# Side-chain changes in a minibinder against a DUF7446 family protein

The site on this gammaproteobacterial DUF7446 family protein posed a mixed chemical problem. A binder had to cover nonpolar valine, proline and leucine side chains while satisfying the polar side chains and exposed backbone beside them.

Target sequence: MANLHVVPSPLTNRIYCGGVAKNGQTWLSNKTDVTGETCAAVAMHVIQNGAPVVVTANGVPVYRITVEKLDA

Starting binder, 91 residues: NEDEDEEDEEDEDEAGALVDYSDPEEVVENAALAVMRFILREGARSPKAKRRIFRMMMRKIRRARRAGLSPKGIRILIKVFGRMLRIVLAQ

Folding the sequences together gives this model.
């Protein structure tokens, strides 16, 4: 596995982790659905961080991730 | 700034290619991967980024047609790209 990447699929609406070919366009091997793990890890990170996480693309902010803790 | 043919991702197949054009879901997943990775890295806010994304999508559709992807596979590819364009336009 040359390059491991985490990428959402608009076909399945899941987040996968897997190897990607050096051309950057092809899954190399069996990809793994990591949707639950990723969402949980991000939520815990945001709570521990104490502030929303801002996602950038090419140095430009494009998304903000906030987390609402559920008490019930 | 003169590189018309981008140096980034020239082709989706290589020696020992993993893309099976007889499998529509595999083709669509890989085409979407390429476009989604570009969006994640470069964003889609600027007009230049939007043009590059559209160009990538059109190239993937044309290549899939040339490679013999079924009409059903082409419809799925276009539908998925249409969904991604909503993301692009929202940025």
């Amino acid at each position: 596995m040359a390059n491991l990447h985490v990428v959402p699929s608009p076909l399945t609406n899941r987040i996968y982790c897997g190897g990607v070919a050096k051309n950057g366009q092809t899954w190399l091997s069996n990809k793994t659905d990591v949707t639950g793990e990723t969402c949980a890890a991000v939520a815990m990170h945001v709570i521990q961080n104490g502030a929303p996480v801002v996602v950038t693309a090419n140095g430009v902010p494009v998304y903000r991730i906030t987390v609402e803790k559920l008490d019930a | 700034n003169e590189d018309e043919d981008e140096e980034d991702e020239e082709d989706e197949d290589e020696a020992g290619a993993l893309v099976d054009y007889s499998d529509p879901e595999e083709v669509v997943e890989n085409a979407a991967l390429a476009v989604m990775r570009f969006i994640l890295r470069e964003g889609a806010r600027s007009p230049k980024a939007k043009r590059r994304i559209f160009r990538m999508m059109m190239r993937k559709i044309r290549r899939a047609r040339r490679a013999g992807l079924s009409p059903k596979g082409i419809r799925i590819l276009i539908k998925v790209f249409g969904r991604m364009l909503r993301i692009v336009l929202a940025q």

The binder's second helix lay across target Val7, Pro8, Pro10 and Leu11 and the loop around Gln25, while its fourth helix also met Pro10 and Leu11. All structures and binding outcomes described here were predicted by computation, and none was measured.

## 1. E9L

With E9L, predicted binding was essentially unchanged. Neither glutamate nor leucine at this first-helix position held a steady contact with the target, so the added hydrophobic group had no evident partner. The starting design remained the running best.

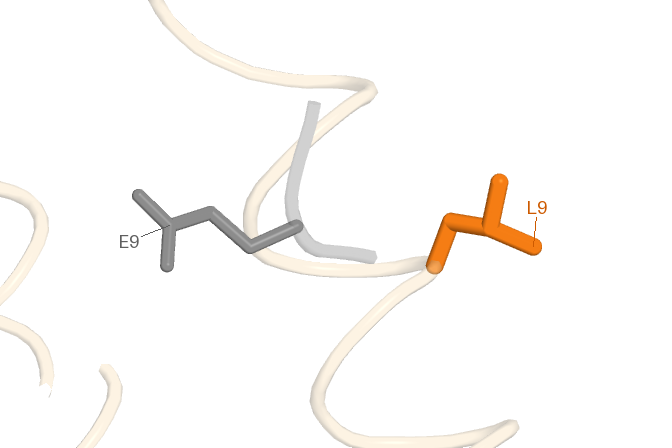
E9L, with the old binder overlaid on the new pose, the old side chain gray and the new one orange; target residues, blue in close-ups, are too distant to appear here. Dashes in these pictures mark polar contacts in a single prediction; the discussion ignores those that don't recur across predictions.

## 2. L40N and R45W

Together, L40N and R45W caused a large predicted loss, and the variant could not be placed reliably on the target. Binder Leu40 had lightly brushed the target strand from Val6 to Pro8, and Arg45 had hydrogen-bonded to the backbone of target Pro61. A polar amide beside nonpolar residues, or the removal of arginine's flexible donor, could have been responsible.

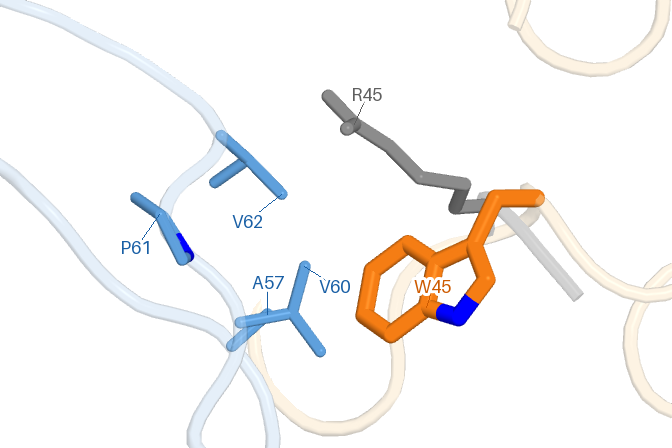
R45W beside target Ala57, Val60, Pro61 and Val62.

## 3. D11A

D11A improved predicted binding and became the running best. In the first helix, Asp11 had grazed target Asn23 and Gln25. Alanine kept only the light Gln25 contact, while binder Ala15 now settled against that residue too. A small, uncharged side chain may have let the helix sit more comfortably against the loop.

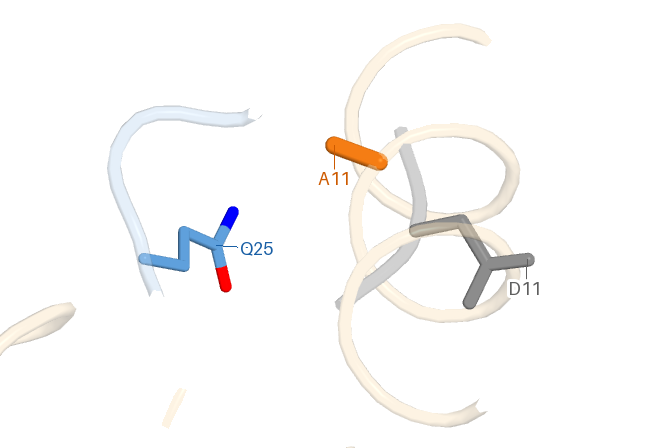
D11A beside target Gln25.

## 4. N30Y and A32L

The variant carrying N30Y and A32L was a far poorer predicted binder, with no dependable docked arrangement. Binder Asn30 had rested against target Thr26 and hydrogen-bonded to the Trp27 backbone, while binder Ala32 had met target Pro10. Either larger side chain could have crowded this close-fitting stretch of the second helix.

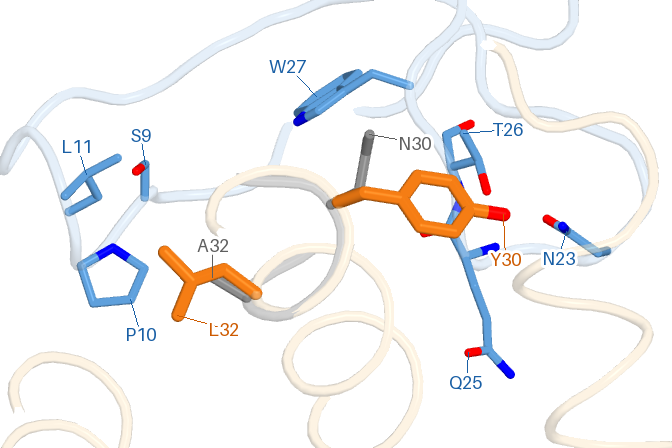
N30Y and A32L overlaid on the earlier pose, near target Pro10, Leu11, Thr26 and Trp27.

## 5. E42V

E42V alone greatly reduced predicted binding. Both residues made only glancing contact with target Ala57 and Asn58, but the interface shifted elsewhere: binder Glu29 exchanged its hydrogen bond to target Ser9 for a salt bridge with Lys31, and binder Leu33 left target Val20. Valine's poor helix propensity may have contributed, since the local contacts did not explain the loss.

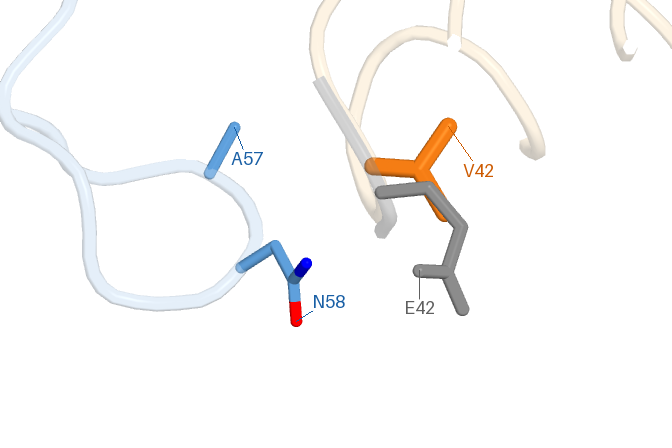
E42V beside target Ala57 and Asn58.

## 6. E42S and K60N

A large predicted loss followed E42S and K60N, and no trustworthy complex emerged. Binder Lys60, in the third helix, had hydrogen-bonded to target Gln25, which the shorter asparagine might not reach. Serine, like valine, also removed the length and charge of binder Glu42, so either change could have mattered.

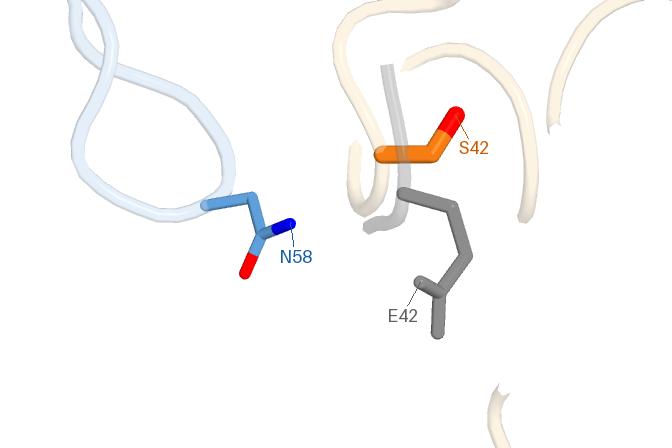
E42S beside target Asn58.

## 7. G16D and A32S

G16D with A32S gave a predicted gain and became the running best. Binder position 16 had no steady target contact before or after, and Ser32 lay against target Pro10 as alanine had. Close contact with target Gln25 passed from binder Ala15 to Ala11. These modest differences did not reveal which change helped.

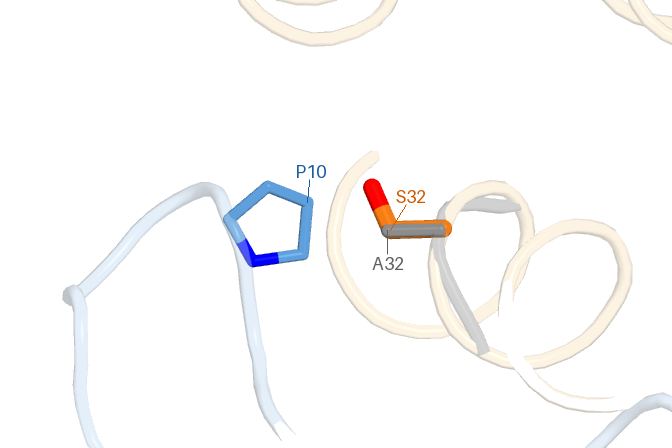
A32S beside target Pro10.

## 8. V28F and E29D

Predicted binding was reduced by V28F and E29D. Binder Phe28 still met target Leu11, as valine had. Binder Glu29 had hydrogen-bonded to target Ser9 and leaned on Leu11, whereas the shorter aspartate did neither and paired with target Lys31. Binder Val80 also lost target Pro10. The new salt bridge apparently did not compensate, although phenylalanine's bulk may have shared the blame.

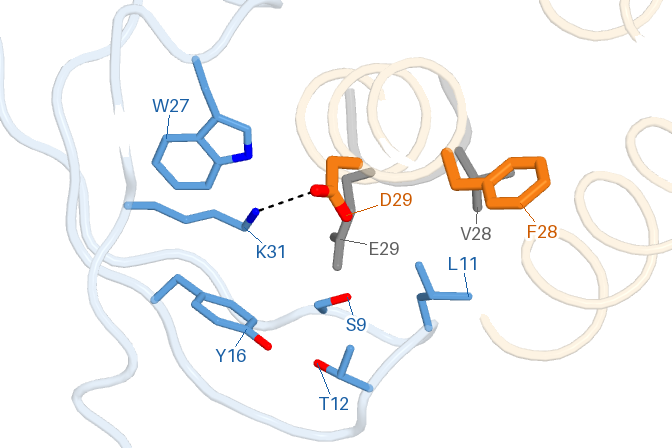
V28F and E29D near target Ser9, Leu11 and Lys31.

## 9. A11D and E29D

Combining A11D with E29D produced a much poorer predicted binder. Binder Asp29 again traded target Ser9 and Leu11 for Lys31. At binder position 11, close contact with target Gln25 gave way to a backbone hydrogen bond with Asn23. Because A11D undid an earlier gain, both changes plausibly contributed.

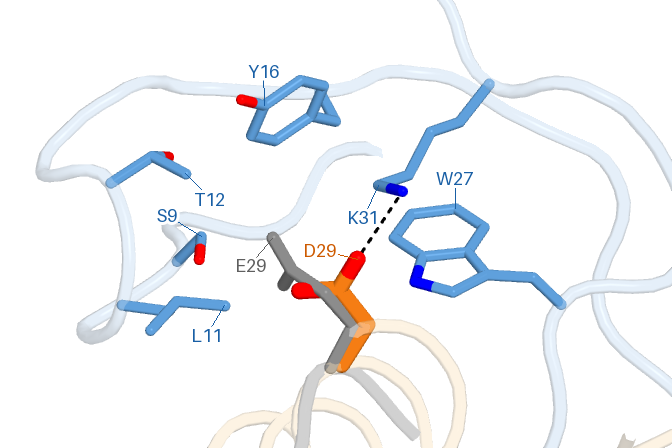
E29D near target Ser9, Leu11 and Lys31.

## 10. L40M and I76L

L40M and I76L yielded a better predicted binder, which became the running best. Binder Leu40 had contacted target Val7, and the longer, flexible methionine reached Pro8 as well. In the fourth helix, Leu76 fitted against target Leu11, which isoleucine had only skimmed, and binder Arg83 gained a hydrogen bond to the Leu11 backbone. Fuller coverage of nonpolar surface probably helped, though neither change was tested alone.

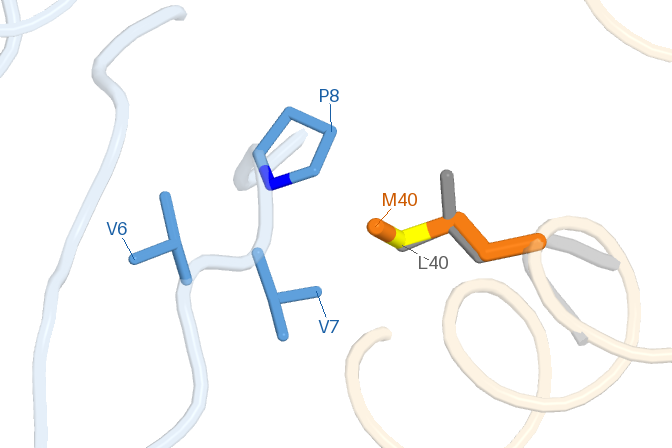
L40M beside target Val6, Val7 and Pro8.

## 11. E14A and V19I

E14A and V19I brought a predicted loss. Alanine gave up binder Glu14's faint contact with target Asn23, while binder loop position 19 had no steady partner in either form. Farther away, binder Arg37 lost target Val20 and binder Met40 lost target Val7, suggesting an indirect effect on how the second helix sat.

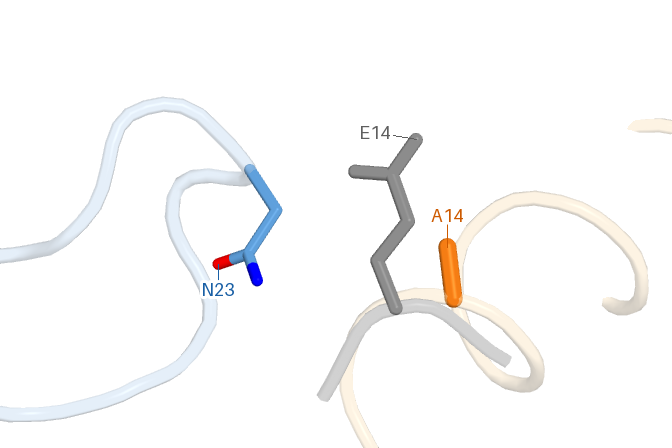
E14A beside target Asn23.

## 12. E7A

E7A left predicted binding about the same, and the running best was retained. Neither side chain engaged the target steadily, so this first-helix charge appeared dispensable.

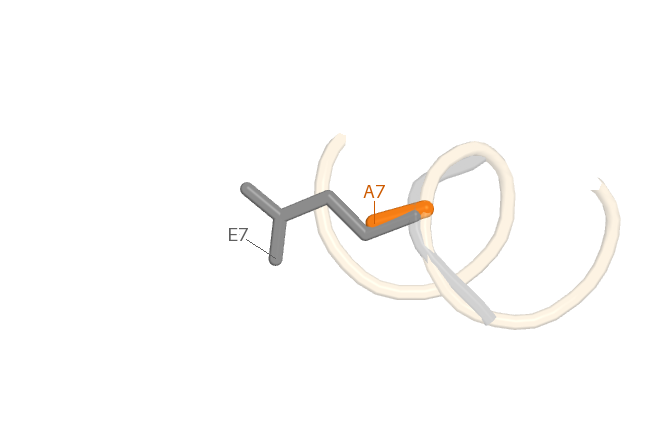
E7A, with no target residue near enough to be drawn.

## 13. S32M and Q91F

With S32M and Q91F, predicted binding was sharply reduced. Binder Met32 met target Leu11 instead of Pro10, and binder Val28 lost its own Leu11 contact, consistent with crowding. At the binder's C terminus, Gln91 had lain against target Val62 and Tyr63, whereas phenylalanine only grazed Tyr63. The two effects could not be separated.

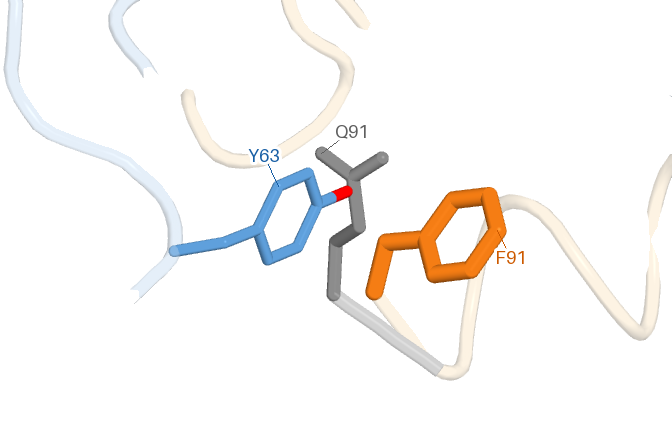
Q91F beside target Tyr63, with the old binder overlaid on the new pose.

## 14. I39M

I39M was a poorer predicted binder. Both side chains at this second-helix position just brushed target Ala57, and binder Ala11 lost its close contact with target Gln25. Nothing at the changed position accounted for the loss.

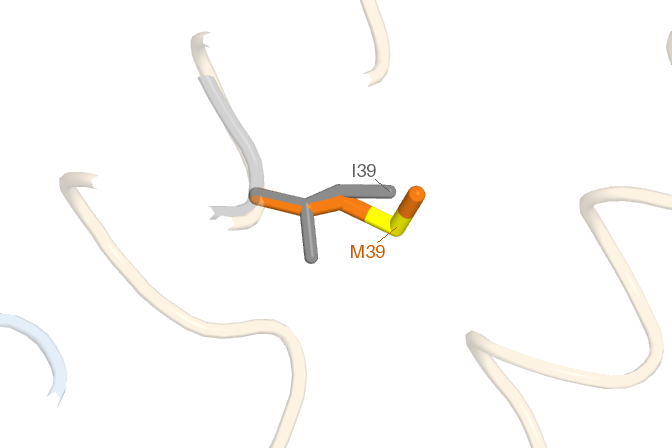
I39M, with no target residue within drawing range.

## 15. A11Q

A11Q reduced predicted binding. Glutamine made weaker contact with target Gln25 than alanine had. Binder Ala15 moved against target Asn23 and Gln25, but binder Leu18, Arg37 and Met40 lost target Thr26, Val20 and Val7, respectively. Since neutral glutamine and charged aspartate both fared worse than alanine, small size seemed important here.

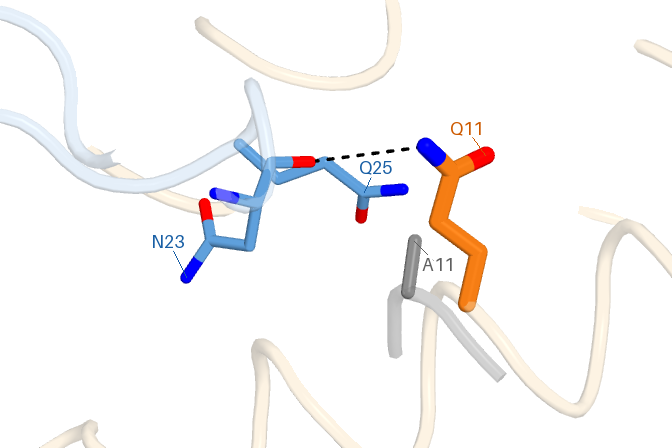
A11Q beside target Asn23 and Gln25.

## 16. E29Y and R41M

E29Y with R41M led to a large predicted loss and left the binding mode unresolved. Tyrosine removed the binder carboxylate that had hydrogen-bonded to target Ser9 and added bulk near Leu11. Binder Arg41 had bonded to target Asn58 backbone to backbone, which methionine could in principle also do. This cast suspicion on E29Y without proving it responsible.

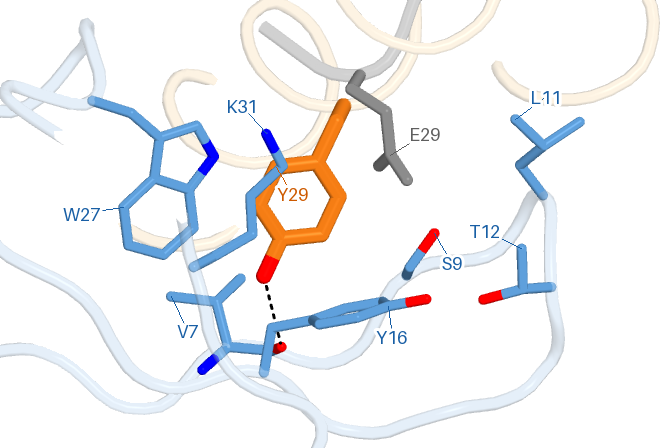
E29Y near target Ser9, Leu11, Trp27 and Lys31.

## The best design and what the target favored

Variant 10 was the best overall, carrying D11A, G16D, A32S, L40M and I76L. It was a far better predicted binder than the starting design, and its interface was modelled with confidence.

Final sequence: NEDEDEEDEEAEDEADALVDYSDPEEVVENASLAVMRFIMREGARSPKAKRRIFRMMMRKIRRARRAGLSPKGIRLLIKVFGRMLRIVLAQ

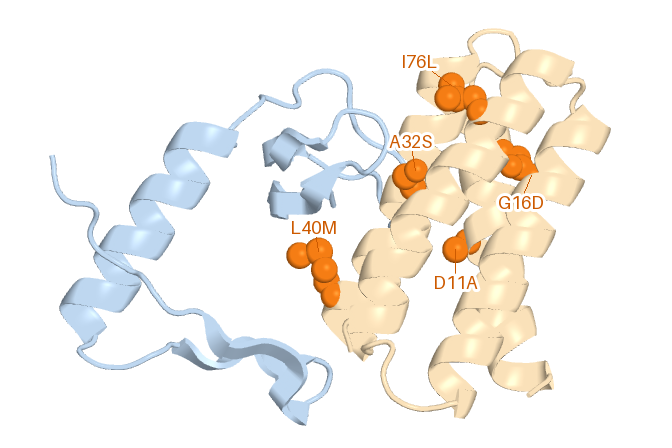
The final complex, with the target pale blue, the binder pale orange and side chains that differ from the start shown as orange spheres.

The predictions favored close nonpolar coverage of the target's Val7 to Leu11 segment. Binder Leu33, Met36 and Met40 covered Val7, and the methionines also reached Pro8. Binder Val28, Leu76, Val80 and Met84 surrounded Pro10 and Leu11. Small residues suited binder position 11, facing target Gln25, and apparently position 32, facing Pro10.

Around this core, the favored design kept polar groups with suitable reach. Binder Glu29 bonded to target Ser9, Arg37 to His5 and the Gly24 backbone, Glu42 to Asn58, and Lys60 to Gln25. Binder Asn30, Arg45 and Arg83 bonded to target backbone at Trp27, Pro61 and Pro10–Leu11, respectively.

The predictions argued against larger residues at binder position 11, valine at 42 and methionine at 39. On the weaker evidence of paired changes, they also disfavored bulk at binder positions 30 and 32, and shortening Glu29 or replacing it with an aromatic residue.